# Reshaping a minibinder for a tail fiber assembly protein

The target was the tail fiber assembly protein from Enterobacter asburiae.

Target sequence: MENNDIYFSKSNNTFYLYDLKPRYDLAGTWPPDAVLVSSEVYNEFTSEPPSGKVRGGDENGMPAWVDTPVQPNSELRKAELASLSNSYKEETYLLNMAWLAASVNDGDSEQPKKTIVEAQLDALKLKFQNDRAAIIAKYPV

Starting minibinder sequence: SLRRRVRRRRAALRREVAAAARELLDPERVESPRAIPGQIRIDGRQYDVHLFAGVDDADEVVVEGVVLMPGGGRPLYLSPLRQPVR

Backbone model:
């Protein structure tokens, strides 16, 4: 007979399926604060949160929608700069490969093709510098 | 076809589980079976997951399985899912 019971842990802010309890017990991670919830509660709090809300736990250990925690500007800045840096690395890699391809495959004139790619790299570097400055201004610390 | 859509979803799941494992697991600190809660994003939607990690015969940390919590449907255990952490 199938057991459909679902539990919520406030401390872990996540749900646990009772049928899998032996696996969690083997790993030592079944939460001691587990509280039985209905399938309706599980479905609500695993669905898309309302605007400005995230899942948390109430005073009874049940799931509830709480206000999204405010992140400090230093963390928001760091995240956006990391994303920008990754994009810049990817775009630079592609342009460097195009430069290399111009060096290998140019039968008549290698330099004009390289000059075009070098201009694209210069434009990319300027765009990166401007985007970085905009992110720093957006999140002052 | 349906088979092609299922393969793409499983491939996306494997990629996102591998990314989550690299973010959530420290390969130097997984010495025994562990179950670690986390989140993944598939097709623009975020899902709660629990990663079950262990150590394979070569002492490499691997994800042995995952519980996926799709919302609006029963949690699913997906195993075996042998995803290296490193």
């Amino acid at each position: 007979m199938e057991n459909n019971d679902i539990y919520f842990s406030k401390s872990n802010n996540t749900f646990y399926l009772y049928d899998l309890k032996p696996r969690y017990d083997l790993a030592g991670t079944w939460p001691p604060d587990a509280v039985l919830v209905s399938s309706e509660v599980y479905n609500e709090f695993t669905s898309e949160p309302p605007s400005g809300k995230v899942r948390g736990g109430d005073e009874n250990g049940m799931p509830a929608w709480v206000d999204t925690p405010v992140q400090p500007n230093s963390e928001l800045r760091k995240a956006e700069l990391a994303s920008l840096s990754n994009s810049y690395k990817e775009e630079t890699y592609l342009l460097n490969m195009a430069w290399l391809a111009a060096s290998v495959n140019d039968g008549d004139s290698e330099q004009p093709k390289k000059t075009i790619v070098e201009a694209q790299l210069d434009a990319l570097k300027l765009k990166f510098q401007n985007d970085r400055a905009a992110i720093i201004a957006k999140y002052p610390v | 076809s349906l088979r092609r859509r299922v393969r793409r979803r499983r491939a996306a799941l494997r990629r996102e589980v591998a990314a989550a494992a690299r973010e959530l697991l420290d390969p130097e600190r997984v010495e025994s079976p562990r179950a670690i809660p986390g989140q993944i994003r598939i097709d623009g939607r975020q899902y709660d997951v629990h990663l079950f990690a262990g150590v394979d015969d070569a002492d490499e940390v691997v994800v042995e399985g995952v519980v996926l919590m799709p919302g609006g449907g029963r949690p699913l255990y997906l195993s075996p899912l042998r995803q290296p952490v490193r």

All structures and binding effects here were computed, not measured, and would need experiments to confirm them.

## The binder's strands and the loop at 69–77

Round 1 changed the binder with Q83R, and the predicted complex was about as tight as the starting one. Neither glutamine nor arginine at this fourth-strand position made a lasting contact with the target, and the change was set aside.

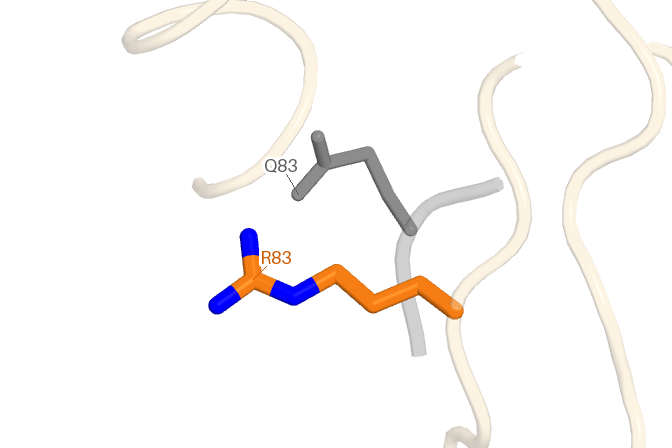
The binder's Q83R is shown with the old side chain gray and the new one orange; target residues, blue in these close-ups, are too distant to appear here. In every panel, a dashed line is a polar contact in that particular model; a bond that most other predictions lack is treated as absent in the text.

Carrying F52I, P70S and P75V in round 2, the binder was expected to attach about as firmly as before. It shifted position, and on its second strand I52 only grazed target L20 and R23, where F52 had rested against target R23 and Y24. In the loop, S70 stayed peripheral, while position 75 traded target I6 and Y42 for L17. The starting design stayed.

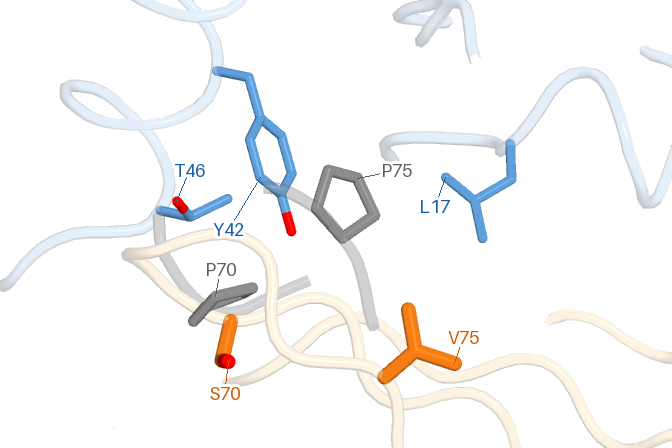
P75V and P70S are shown near target L17, Y42 and T46, with the old binder laid onto the new pose.

When round 3 introduced F52I alone, the prediction was much looser binding, with no reliable placement on the target. Isoleucine probably could not replace the broad ring lying against target R23 and Y24, which suggests that the loop changes in round 2 had compensated for it.

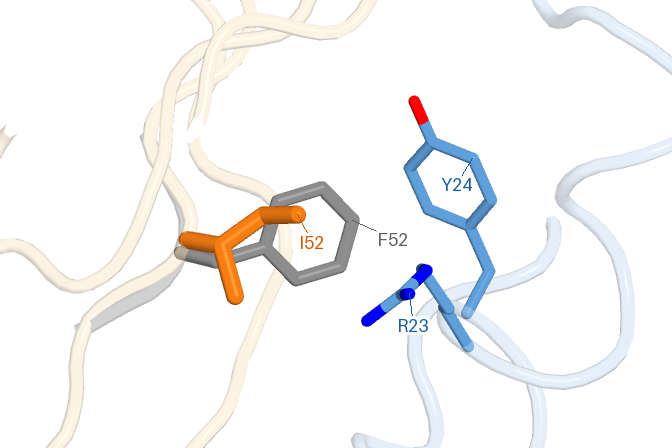
F52I is laid onto the earlier pose beside target R23 and Y24.

In round 4, the P33W, H50F and Y77W variant's modelled grip was far looser, and its position uncertain. Binder P33 had only brushed target A27, whereas Y77 had hydrogen-bonded to target R23. On the second strand, H50 had hydrogen-bonded to target T14, Y24 and the backbone of F15. Phenylalanine cannot make those bonds, a plausible cost, though either bulky tryptophan may have contributed.

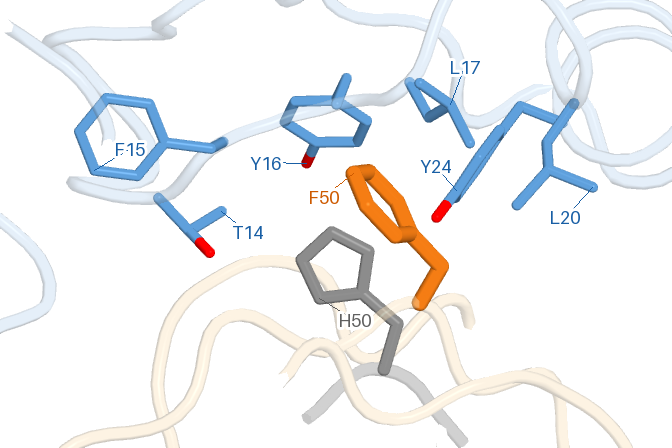
H50F is laid onto the earlier pose among target T14, F15, Y16, L17, L20 and Y24.

For predicted binding, round 5's A35Q, D48Q and F52L were very harmful, leaving no convincing complex. Together they enlarged a small first-strand residue touching target Y24, removed the charge that paired with target R55, and again took away the binder's ring at 52. Any of these could have been responsible.

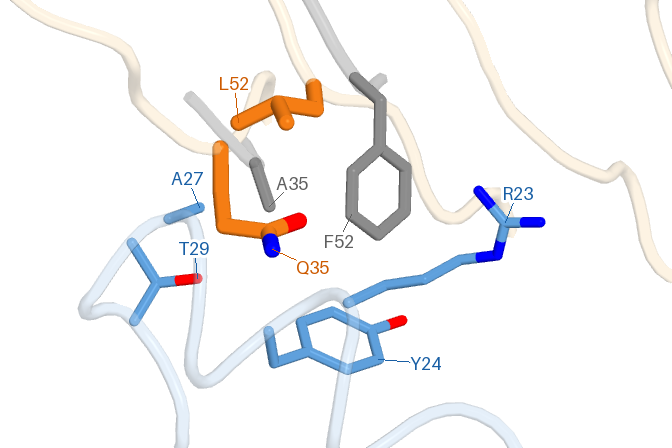
A35Q and F52L are laid onto the earlier pose near target R23, Y24, A27 and T29.

With the loop changes P70W, G72A and R74F in round 6, the computed complex was about as tight as the starting one. The backbone of W70 hydrogen-bonded to target Y42, A72 skimmed target N43, and F74 lay against target N4 and L17 instead of hydrogen-bonding to N4. Losses elsewhere, including binder V67's contact with target L20, may have offset the gains. None of the changes was kept.

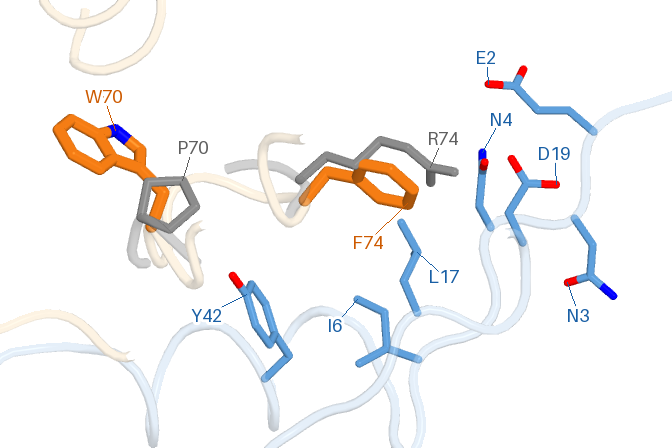
R74F and P70W are shown with target residues including N4, I6, L17 and Y42.

Bearing H50F, G71S and Y77H in round 7, the binder was predicted to attach much less firmly, and could not be placed with confidence. G71 had been marginal, but Y77 had leaned on target L20 and R23. Losing the hydrogen bonds of H50 was again a suspect, though not an isolated one.

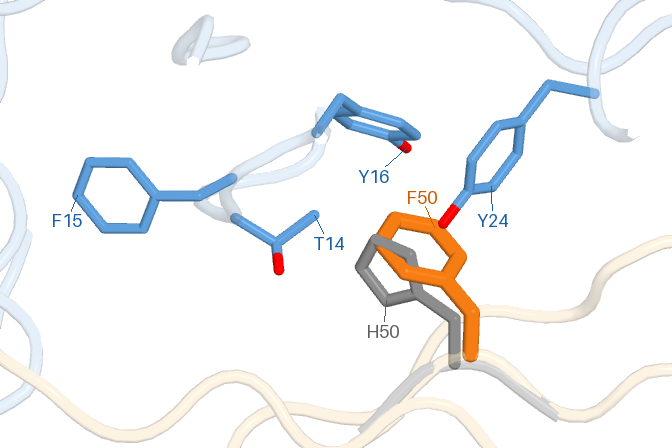
H50F is laid onto the earlier pose beside target T14, F15, Y16 and Y24.

Introducing D48W, V67Q and G72D in round 8 gave far looser predicted binding and no dependable structure of the complex. Tryptophan could not keep the salt bridge to target R55, glutamine put a polar group where valine had met the greasy target L20, and aspartate added charge to the loop. Their separate costs were unknown.

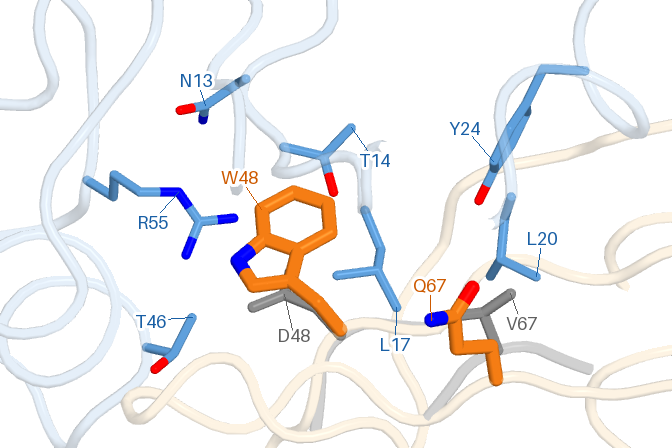
D48W and V67Q are laid onto the earlier pose near target T14, L17, L20 and R55.

Round 9's R45E, H50M and P75F variant had a much weaker computed grip, with no clear binding position. The changes reversed a charge near target T46 and S47 and enlarged a residue that had touched target I6 and Y42. Methionine at 50 also lacked histidine's polar ring, so this result too fitted a need for hydrogen bonding there. The starting binder remained the best design so far.

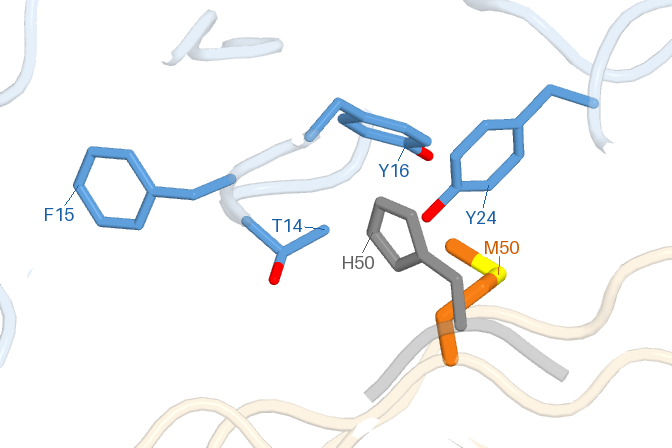
H50M is shown with target T14, F15, Y16 and Y24.

## The loop beside target S39–T46

In round 10, G72L, R74N and Y77F were highly beneficial for predicted binding, and the variant became the best design so far. L72 reached target S39, while N74 and F77 lost the contacts their predecessors had made. The binder also shifted, bringing P33 against target L26, P37 against target Y16, and the backbone of A35 into a hydrogen bond with target T29. The gain may have come from this new seating, even though binder H50 let go of target T14.

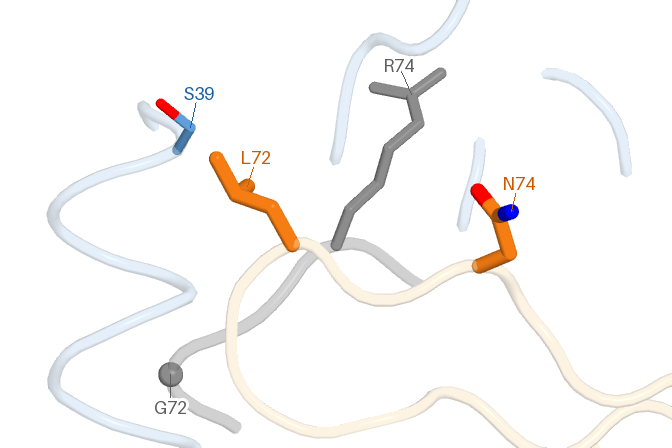
R74N and G72L are shown with target S39, with the old binder laid onto the new pose.

Round 11 made the single reversal L72G, and the modelled complex was far looser than with the best design so far. The contact with target S39 disappeared, and the binder moved, pulling A35 away from target T29 and P37 off target T14 and Y16. This isolated leucine as important in this design, perhaps because it helped to seat the first strand. L72 stayed.

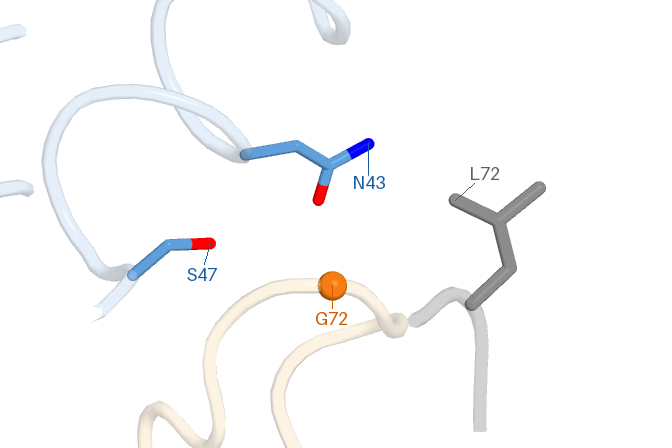
L72G is shown near target N43 and S47, with the old binder laid onto the new pose.

Carrying N74P in round 12, the binder was expected to attach more firmly, and the change was kept. Neither residue had a persistent target contact. Elsewhere, binder D48 gained contact with target F15 and P70 with target Y42, while the loop lost backbone hydrogen bonds to target Y42 and T46. Proline restricts the backbone and may have favored a useful loop shape, but the contacts alone did not explain the gain.

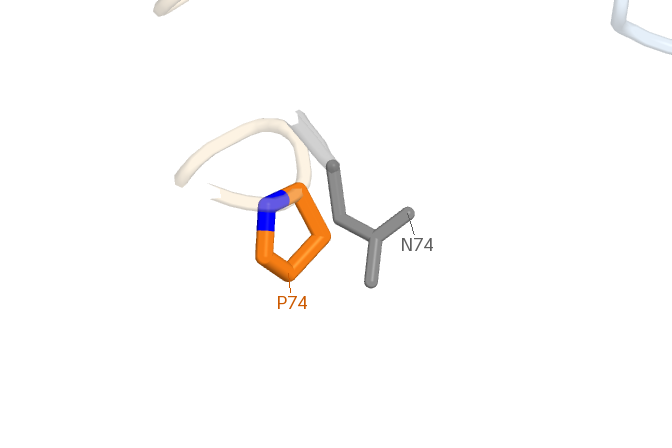
N74P is shown with no target residue close enough to draw.

When round 13 introduced R41V, G71N and L72G, predicted binding became much looser. Position 41 stayed out of contact and N71 engaged target T46 and S47, but binder L68 came away from target F15 and L17. Round 11 makes the missing leucine the likeliest cause. L72 had no stable target contact in the N74P design, so its role may have been to shape the loop.

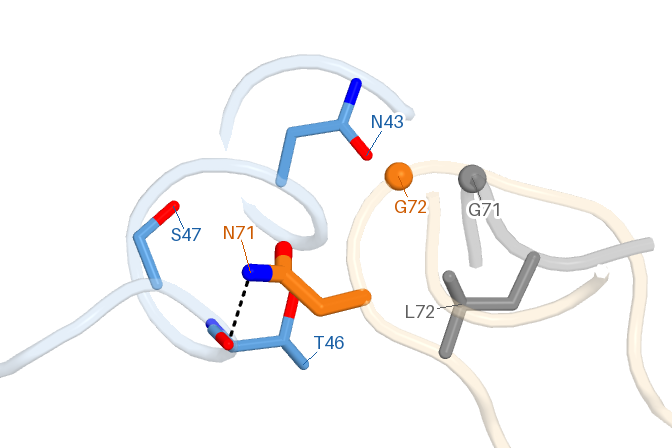
G71N and L72G are shown near target N43, T46 and S47, with the old binder laid onto the new pose.

## The strands and the margins of the interface

The modelled grip of round 14's D48F, F52E and E64W variant was far looser, and no trustworthy arrangement emerged. The changes removed salt bridges from binder D48 to target R55 and from third-strand E64 to target R23. They also put a charge in place of the ring covering target L20, R23 and Y24. Both charge pairing and nonpolar packing probably suffered.

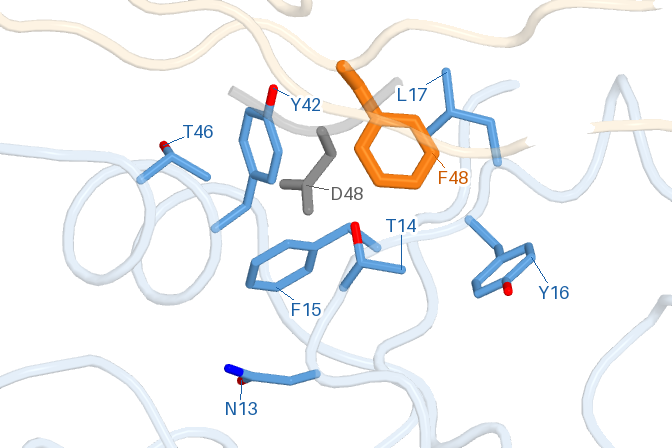
D48F is shown with target residues including T14, F15, Y42 and T46.

For computed binding, round 15's E31K, R41V and Q83R were beneficial, and all three joined the best design so far. None of these positions held a target contact before or after. Binder M69 regained its backbone hydrogen bond to target Y42 as P70 lost its packing there, a small exchange that left the gain unexplained. Q83R alone had been neutral in the starting design, but its share here was unknown.

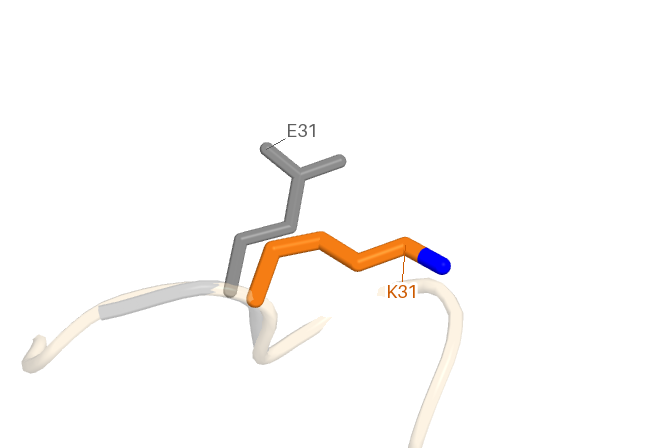
E31K is shown with the old binder laid onto the new pose and no target residue near enough to draw.

With V30P, R34V and L72P in round 16, the predicted complex was much looser than with the best design so far. Position 30 remained out of contact, and 34 still only brushed target A27. P72 pressed against target N43, but the binder shifted, and both D48 and L68 lost contact with target F15. The result fitted a preference for leucine at 72 without isolating it.

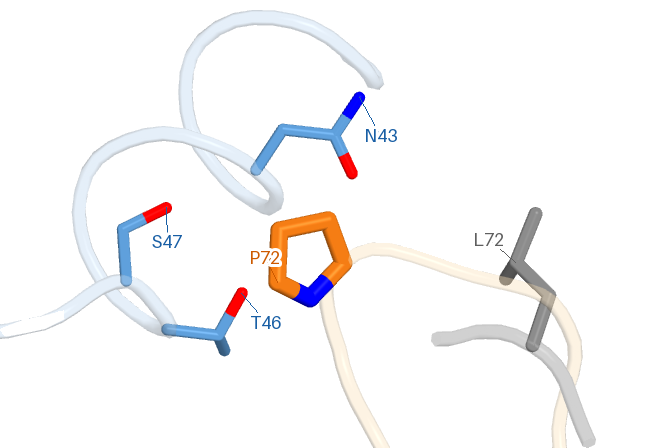
L72P is shown near target N43, T46 and S47, with the old binder laid onto the new pose.

Bearing R15F, P37L and E64K in round 17, the binder was expected to hold far less firmly. P37 had nestled against target T14, Y16 and Y24, whereas L37 met target N12 in a shifted pose. K64 lost the salt bridge to target R23, and F15 in the binder's helix merely grazed target E90. Proline's compact ring often sits well against tyrosines, so its loss and the charge reversal were both plausible causes.

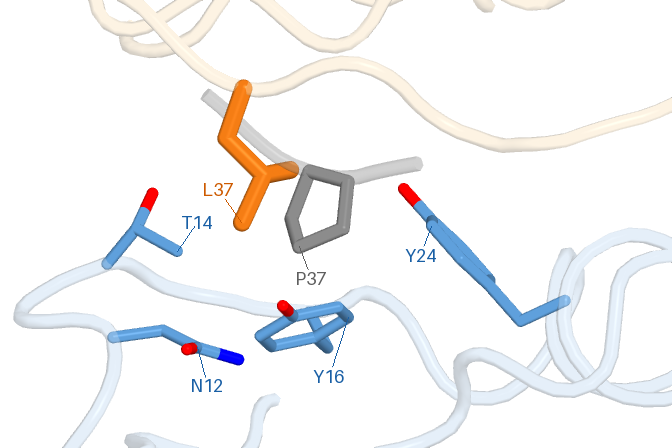
P37L is shown with target N12, T14, Y16 and Y24.

Introducing R34V, I36R and G71K in round 18 produced much looser predicted binding, with no settled pose. The original residues had only light contacts: R34 with target A27, I36 with target Y24, and G71 with target Y42, N43 and T46. Those contacts did not explain the drop, though long charged side chains may have crowded the interface or disturbed the binder's shape.

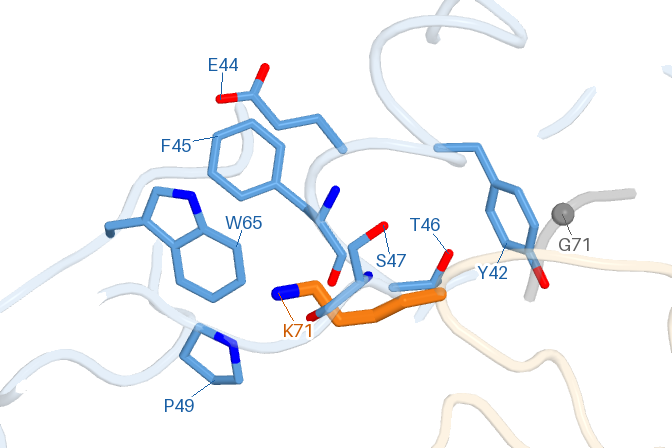
G71K is laid onto the earlier pose near target Y42, F45, T46 and S47.

In round 19, the R15E, Q39H and R45P variant's computed grip was far looser, and its placement unresolved. Binder R15 had made no lasting contact, but Q39 had hydrogen-bonded to target T14 and the backbones of N12 and N13. R45 had bonded to the backbone of target T46 and lain against target E48. Histidine may not have matched glutamine's reach, and proline both removed a hydrogen-bond donor and risked distorting the second strand.

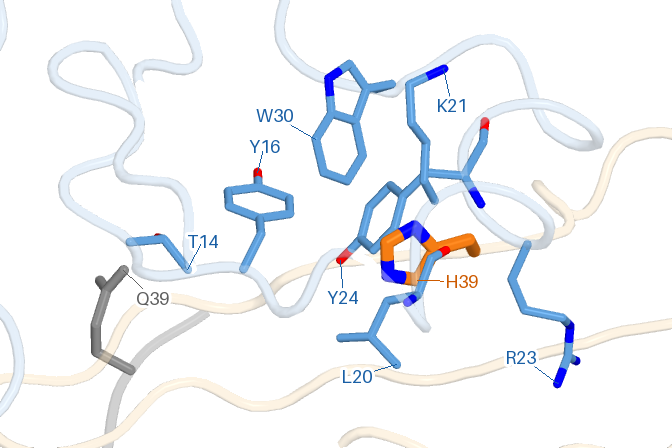
Q39H is laid onto the earlier pose with target residues including T14, Y16, L20 and Y24.

## The whole interface

The best design overall came from round 15 and was predicted to bind far better than the start. Relative to the starting binder, it carried E31K, R41V, G72L, R74P, Y77F and Q83R.

Final sequence: SLRRRVRRRRAALRREVAAAARELLDPERVKSPRAIPGQIVIDGRQYDVHLFAGVDDADEVVVEGVVLMPGLGPPLFLSPLRRPVR

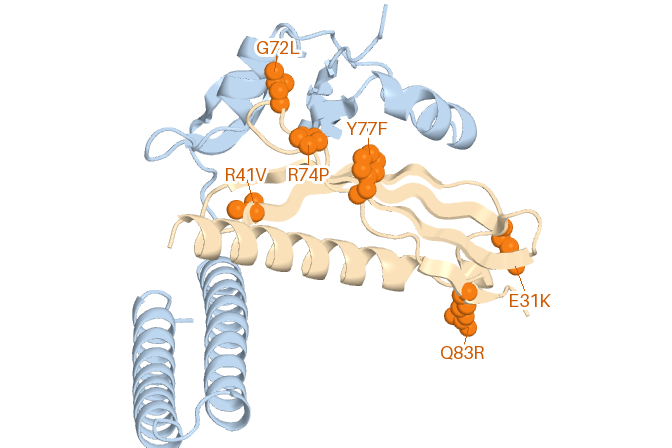
The final complex is shown with the target pale blue, the binder pale orange and the side chains that differ from the start as orange spheres.

The predictions favored keeping the strand residues that carried the interface. Target Y16, L20 and Y24 were met by rings from the binder: compact P37, aromatic F52, and H50, which also hydrogen-bonded to target Y24 and the backbone of F15. Beside them, the binder's small A35 touched target Y24 and P33 covered target L26. Acidic binder residues at 48 and 64 paired with target R55 and R23, while Q39 and R45 offered hydrogen bonds to the target's backbone. Of these preferences, only the one at 52 was tested by a single change.

In the binder's loop, nonpolar L68 covered target F15, L17 and Y42, with M69 and P70 meeting target Y42 and T46. Single changes supported leucine over glycine at 72 and proline over asparagine at 74, although neither had a firm contact in the final model.

The predictions argued against returning 72 to glycine or swapping F52 for isoleucine on its own. They also disfavored combinations that made position 50 nonpolar, removed the acidic partners of the target's arginines, or put long positive side chains at 36 and 71.